The target is a bacterial DUF2795 domain-containing protein.

Target sequence: MTRGLGGNSPANVQKYLSGVGYPADKQDLIEAARRNDAPDEVMQTIRKLPEDHYGGPQDVMKGYGEIE

Starting antibody Fv, numbered sequentially along each chain: VH: QVQLVESGGGVVRPGRSLRLSCAASGFTLRDSNMNWVRQAPGKGLEWVAYIHKSGNYKYYRDSVKGRFTISRDDSKNTLYLQMNSLRTEDTAVYYCARFPVLSGDPLSDDDGRAVWGLGTTVTVSS VL: DIVMTQSPLSLSVTPGEPASISCRSSQSLENLIGETFLDWYLQKPGHSPQLLIYLGSNRYSGVPDRFSGSGSGTEYTLKISRVEAEDVGVYYCMQRYQASLTFGQGTKLEIK

The predicted pose of the binder on its target:
Amino acid sequence: MTRGLGGNSPANVQKYLSGVGYPADKQDLIEAARRNDAPDEVMQTIRKLPEDHYGGPQDVMKGYGEIE
Amino acid sequence: QVQLVESGGGVVRPGRSLRLSCAASGFTLRDSNMNWVRQAPGKGLEWVAYIHKSGNYKYYRDSVKGRFTISRDDSKNTLYLQMNSLRTEDTAVYYCARFPVLSGDPLSDDDGRAVWGLGTTVTVSS
Amino acid sequence: DIVMTQSPLSLSVTPGEPASISCRSSQSLENLIGETFLDWYLQKPGHSPQLLIYLGSNRYSGVPDRFSGSGSGTEYTLKISRVEAEDVGVYYCMQRYQASLTFGQGTKLEIK
Repeated sequence: MTRGLGGNSPANVQKYLSGVGYPADKQDLIEAARRNDAPDEVMQTIRKLPEDHYGGPQDVMKGYGEIE
Repeated sequence: QVQLVESGGGVVRPGRSLRLSCAASGFTLRDSNMNWVRQAPGKGLEWVAYIHKSGNYKYYRDSVKGRFTISRDDSKNTLYLQMNSLRTEDTAVYYCARFPVLSGDPLSDDDGRAVWGLGTTVTVSS
Repeated sequence: DIVMTQSPLSLSVTPGEPASISCRSSQSLENLIGETFLDWYLQKPGHSPQLLIYLGSNRYSGVPDRFSGSGSGTEYTLKISRVEAEDVGVYYCMQRYQASLTFGQGTKLEIK
């Protein structure tokens, strides 16, 4: 089932989150990804992250593993 | 100009409470994540608490969890730290601070994105 | 919590000479694309801390170019190419890689 798994590698998602200040909430991540011109696939992945807030980059990566 | 001014410090006995205020001017607190940082006499800097700009996400250092509460009143452009069950080890100068971020609109340029207050002194002694 | 360890804890420097301050973290402060979440502050005697370097190597507005930050992984360095009298104070590194933000112990710089 590949539906619901948007985006690319964890490193690629992190690329589009460049410049995010942590701690951050999901809206902060979405705004950063838009500023970095993330493709829709990456945006979908970010929107699907299960948590509402992230204390650091590792928390984003943990959330990425949870949507697979 | 952008400024943070703390108030509400004082001398109290252990077990008592204090509420610190941090008044922001020259910027809108509503758009900022905010922190409290403290410094005991002759010691280094120690982060105490964080509050997200939404007001919904808060973080505390372990030694103050359950005793301290960070809050904000964006209509008054003011950050607060409620300190309950104070201990002698809480004795410090308390600063409110905005830490730098790279995200955001370049046109709302505030190159000084870091802002620290002047500090307010809390002394907890028997 | 990420432990930040500074060395030396104290420096005495002749004006005009270079100074170097190290900061080591208990885990990497890099994300997957190499961004580093490490800031440097100076606290001059009697003042609030002031930002010098943010996110590893970015010099804050108004900070003289004799200050530079470098490093990666768990090792970070602040360098002052030529120390001046106004550089006296305590220097702190701070990590903001992880929500429980932590400072190094501080490095006191004095003029010899």

All structures and binding outcomes here come from computation rather than measurement.

## Mutant 1

Problem: The starting design, the first parent, has no reliably modelled pose. What does glutamine in place of light Asn31 do?

Solution: The swap is predicted to be neutral and is not kept. The glutamine lies against target Pro57, without evident benefit.

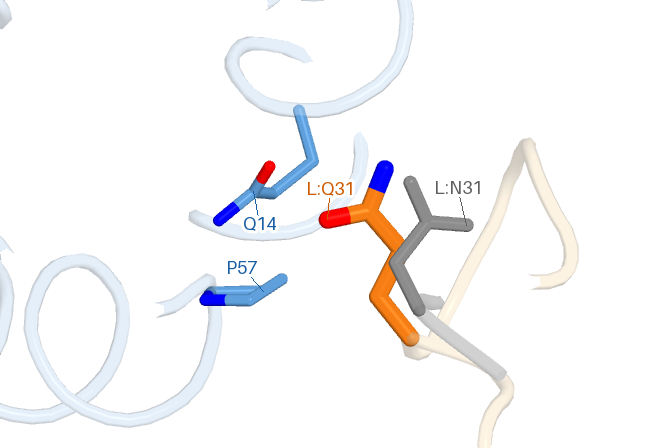
Light Asn31 (gray) and its glutamine replacement (orange), with target Gln14 and Pro57 (blue). Dashes in these pictures mark polar contacts in a single prediction; the discussion ignores those that don't recur across predictions.

## Mutant 2

Problem: With the parent's contacts still uncertain, how does leucine in place of light Tyr97 fare?

Solution: It ranks lower and is dropped. The mutant also lacks a dependable pose, so contacts cannot explain why.

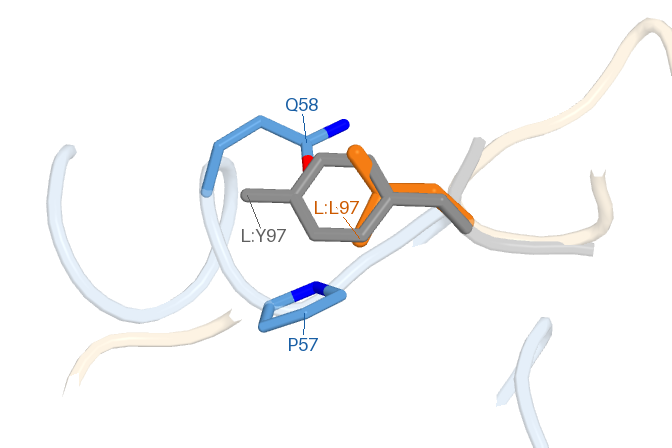
Leucine in place of light Tyr97, with target Pro57 and Gln58.

## Mutant 3

Problem: The same parent receives serine in place of heavy Asn33, phenylalanine in place of heavy His52 and serine in place of heavy Gly112. What follows?

Solution: Computed binding goes up sharply, and this becomes the parent. In a now credible pose, heavy Phe52 rests on target Pro23, Ala24, Asp25 and His53. Heavy Ser33 grazes target Pro23, while heavy Ser112 makes no lasting contact. The nonpolar ring plausibly suits this patch, but no single swap can be credited.

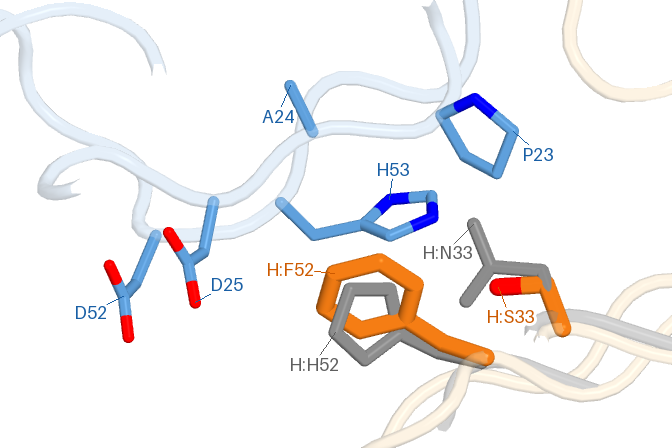
Swaps to heavy Phe52 and Ser33, with the old binder overlaid on the new pose, near target Pro23, Ala24, Asp25 and His53.

## Mutant 4

Problem: Light Gln98 only brushes target Gly55 and Gln58. What happens with serine in its place?

Solution: The mutant outperforms the parent in silico and replaces it. Light Ser98 and light Gln27 both gain hydrogen bonds to target Gln58, and heavy Ser33 settles against target Pro23. A shorter polar side chain may let the surfaces fit more closely.

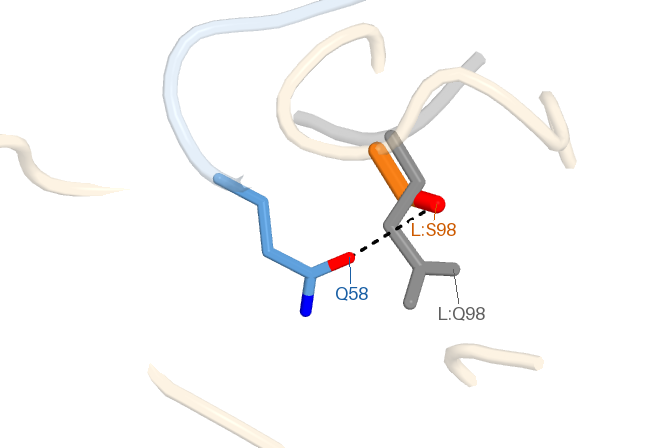
Serine in place of light Gln98, with target Gln58.

## Mutant 5

Problem: Heavy Tyr59 leans on target His53. How does histidine in its place rank?

Solution: It ranks higher and is carried forward. Heavy His59 has no persistent target contact, so the contacts leave this gain unexplained.

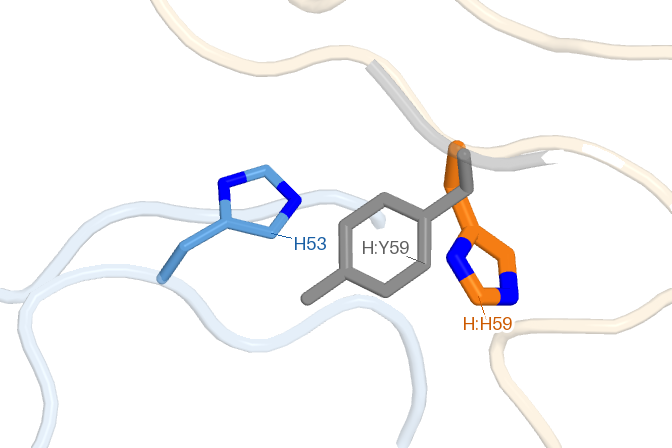
Histidine in place of heavy Tyr59, with target His53.

## Mutant 6

Problem: Heavy Leu102 skims target Gly19, Val20 and Gly21. Light Leu32 nestles among target Pro10, Ala11, Gln14, Met61 and Tyr64. Light Tyr97 covers target Pro57 and Gln58, with a backbone-to-backbone hydrogen bond to the latter. What comes of phenylalanine, threonine and arginine in their respective places?

Solution: The combination is predicted to be severely damaging and is discarded. No reliable pose remains. Lost nonpolar packing by the light chain is a plausible cause, though the swaps are not separated here.

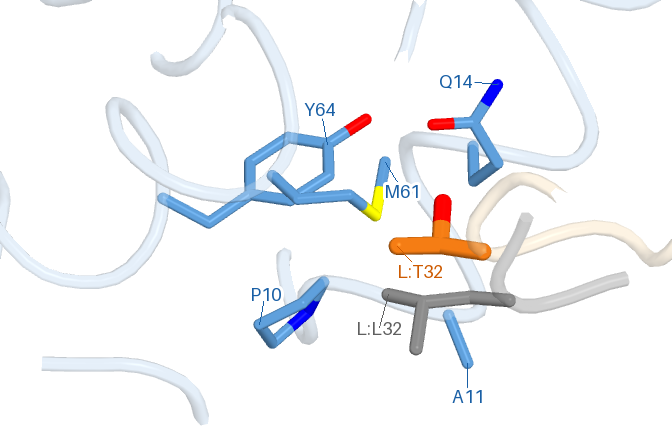
Threonine in place of light Leu32, overlaid on the parent's pose, with target Pro10, Ala11, Gln14, Met61 and Tyr64.

## Mutant 7

Problem: Light Asn31 sits against target Gln14. What does histidine in its place do?

Solution: Computed binding goes down, so asparagine stays. The histidine hydrogen-bonds to target Gln14 and reaches target Pro57, but light Leu32 loses target Tyr64. The ring may gain its contacts at its neighbor's expense.

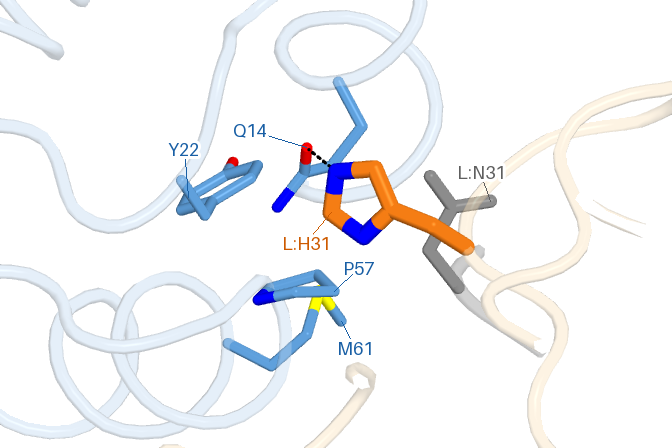
Histidine in place of light Asn31, with target Gln14, Tyr22, Pro57 and Met61.

## Mutant 8

Problem: Heavy Phe52 spans target Pro23, Ala24, Asp25 and His53. What is the effect of lysine in its place?

Solution: The swap is computed to be strongly unfavorable and is rejected. Lysine forms salt bridges with target Asp25 and Asp28 but leaves Pro23. Charge pairs, which compete with water, probably cannot repay the loss of broad ring packing.

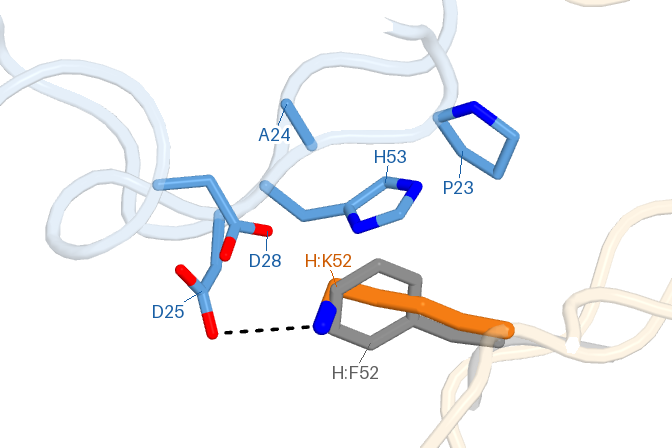
Lysine in place of heavy Phe52, with target Pro23, Asp25, Asp28 and His53.

## Mutant 9

Problem: Light Gln27 hydrogen-bonds to target Gln58. How does serine in its place compare?

Solution: It ranks about level, and the parent stands. The serine makes no stable target contact, suggesting that this hydrogen bond contributes little.

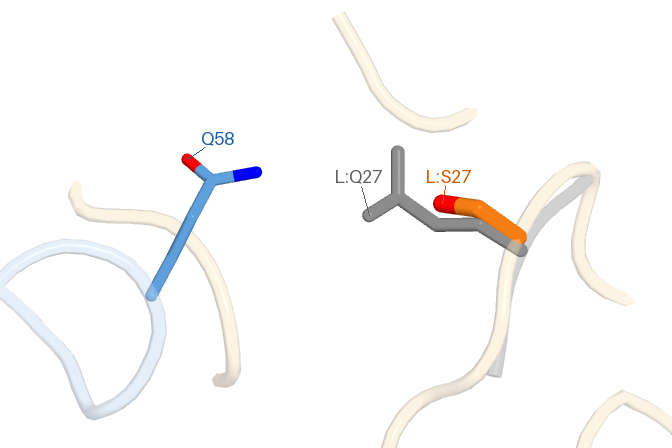
Serine in place of light Gln27, with target Gln58.

## Mutant 10

Problem: What does threonine in place of light Leu32 do alone, where leucine meets target Pro10, Ala11, Gln14, Met61 and Tyr64?

Solution: The mutant underperforms in silico and is set aside. Threonine retains only target Ala11 and Met61. It seems too short and polar to fill this largely hydrophobic site between helices.

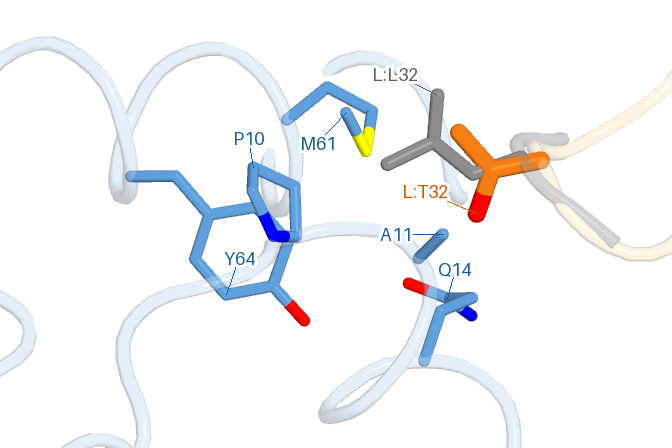
Threonine in place of light Leu32, with target Pro10, Ala11, Gln14, Met61 and Tyr64.

## Mutant 11

Problem: Heavy Tyr57 rests against target His53. What changes with lysine in its place?

Solution: Computed binding holds steady, and tyrosine remains. Lysine preserves that contact and adds a salt bridge to target Asp52, perhaps just offsetting the loss of the ring.

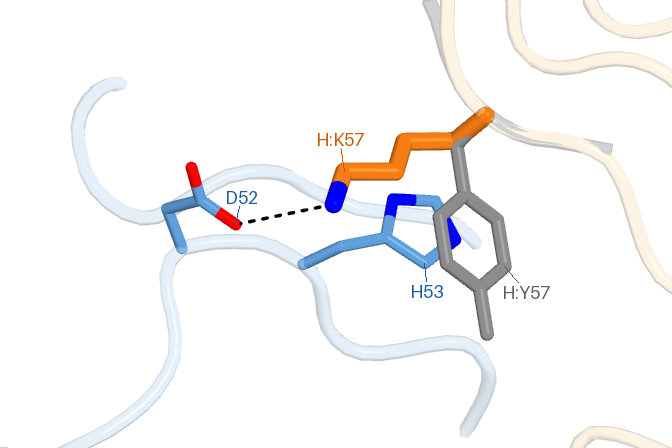
Lysine in place of heavy Tyr57, with target Asp52 and His53.

## Mutant 12

Problem: Light Arg96 has glancing contact with target Tyr22, Gly56 and Pro57. How does lysine in its place fare?

Solution: The swap is predicted to be tolerated, without gain, and is not adopted. Lysine keeps the charge and still brushes target Gly56 and Pro57, so probably little changes.

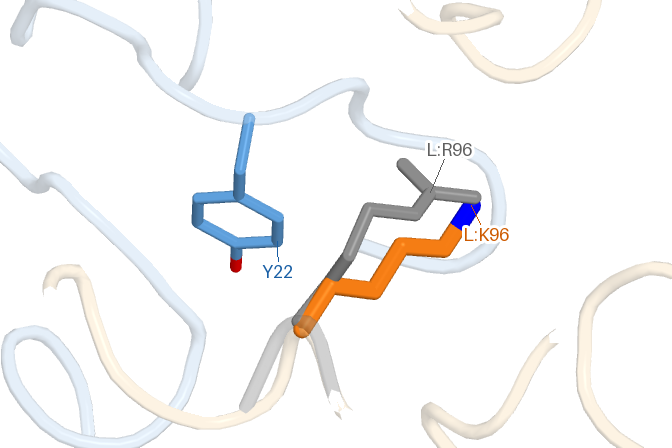
Lysine in place of light Arg96, with target Tyr22.

## Mutant 13

Problem: Heavy Ser33 and Tyr50 touch target Pro23, the tyrosine also packing against and hydrogen-bonding to target His53. Heavy Val101 meets target Gly21. What results from aspartate, phenylalanine and isoleucine in their respective places?

Solution: The mutant ranks far lower and is dropped. Heavy Asp33 scarcely reaches target Pro23, heavy Phe50 loses target His53, and heavy Ile101 disengages. Light Asn31 gains target Pro57, but light Leu32 loses target Tyr64 and light Ser98 its bond to target Gln58. Together the swaps may shift the whole binder.

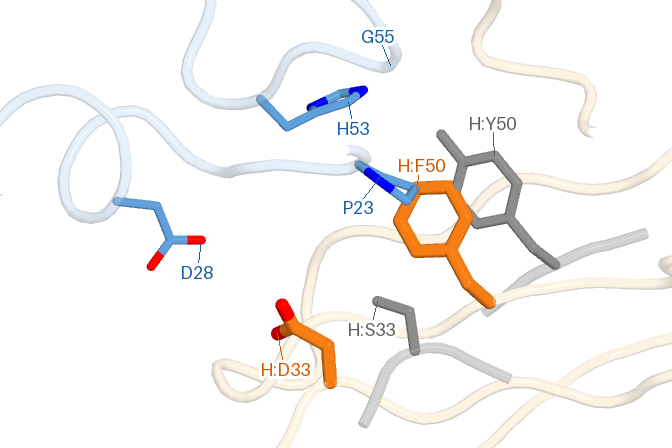
Swaps to heavy Phe50 and Asp33, with target Pro23, Asp28, His53 and Gly55.

## Mutant 14

Problem: Heavy Tyr50 and Phe52 share target Pro23 and His53, while heavy Leu102 grazes target Gly19 through Gly21. What about threonine, tryptophan and isoleucine in their respective places?

Solution: The mutant matches the parent in silico and is not kept. Heavy Thr50 holds target Pro23 but loses His53. Heavy Trp52 trades target Asp25 for Tyr54 and Gly55 and hydrogen-bonds to the target's Ala24 backbone. Heavy Ile102 rests on target Gly19. The larger ring may compensate for the missing tyrosine.

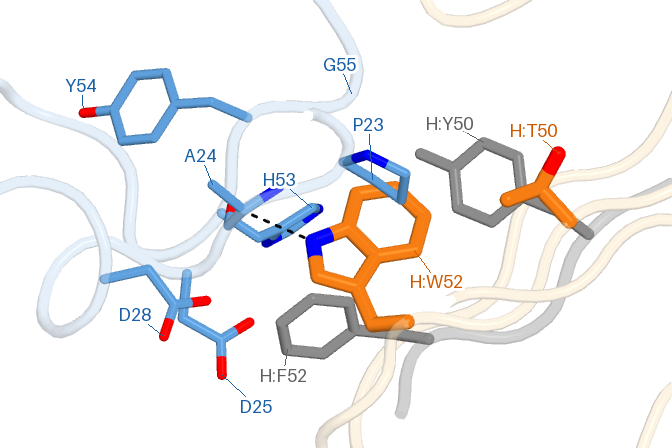
Swaps to heavy Trp52 and Thr50, with target Pro23, Ala24, His53, Tyr54 and Gly55.

## Mutant 15

Problem: Light Phe37 lies against target Tyr22 and Pro57. What does tryptophan in its place do?

Solution: Predicted binding is essentially unchanged, so phenylalanine stays. Tryptophan keeps the same partners, and heavy Ser103 gains a hydrogen bond to the backbone of target Val20. Either ring appears sufficient.

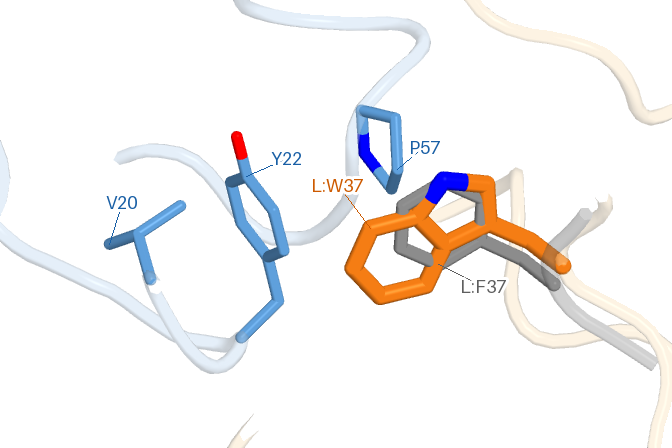
Tryptophan in place of light Phe37, with target Val20, Tyr22 and Pro57.

## Mutant 16

Problem: Heavy Phe52 covers the patch around target Pro23, heavy Asp109 has no consistent target partner, and light Ser98 hydrogen-bonds to target Gln58. How do lysine, threonine and glutamine fare in their respective places?

Solution: Computed binding goes down steeply, and the parent is retained. The pose becomes uncertain. The lysine was unfavorable alone and the glutamine undoes an earlier gain, so both probably contribute, while the threonine's role is unknown.

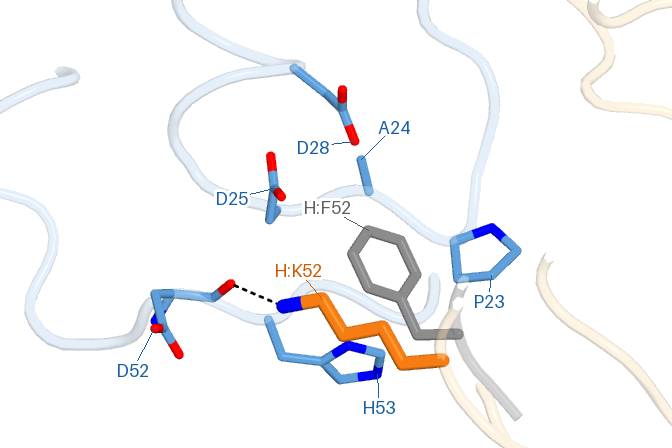
Lysine in place of heavy Phe52, with target Pro23, Ala24, Asp25, Asp28 and His53.

## What the predictions favor

The best design overall is mutant 5, which carries heavy Ser33, Phe52, His59 and Ser112 with light Ser98. It ranks far higher than the start and has a confidently modelled interface.

Final sequence: VH: QVQLVESGGGVVRPGRSLRLSCAASGFTLRDSSMNWVRQAPGKGLEWVAYIFKSGNYKHYRDSVKGRFTISRDDSKNTLYLQMNSLRTEDTAVYYCARFPVLSGDPLSDDDSRAVWGLGTTVTVSS VL: DIVMTQSPLSLSVTPGEPASISCRSSQSLENLIGETFLDWYLQKPGHSPQLLIYLGSNRYSGVPDRFSGSGSGTEYTLKISRVEAEDVGVYYCMQRYSASLTFGQGTKLEIK

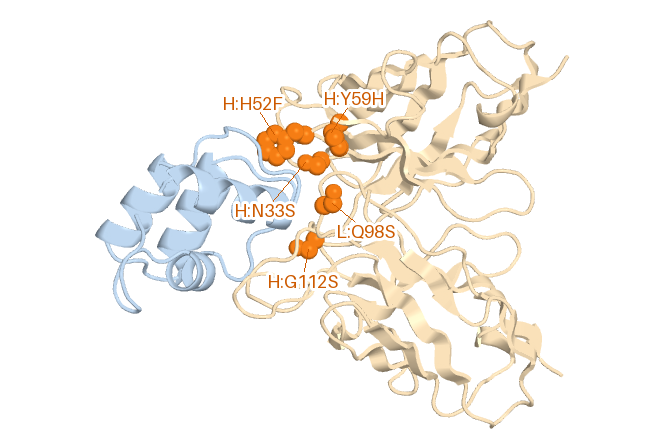
The final complex, with the target pale blue, the binder pale orange and side chains that differ from the start as orange spheres.

On the heavy chain, the predictions favor a large, mostly nonpolar aromatic at position 52, against target Pro23 and His53. Small Ser33 and aromatic Tyr50 accompany it, and position 57 accepts tyrosine or lysine. Heavy Val101 meets target Gly21, and heavy Lys53, never varied, pairs with target Asp28.

On the light chain, they favor hydrophobic Leu32 between the target's helices, an aromatic at 37 against target Tyr22 and Pro57, and Tyr97 with small, polar Ser98 at target Gln58. Light positions 27 and 96 appear more forgiving.

They argue against lysine at heavy 52 and, on the light chain, histidine at 31, threonine at 32, leucine at 97 and glutamine at 98. Extra salt bridges or hydrogen bonds are not expected to help when they cost packing at heavy 52 or light 32.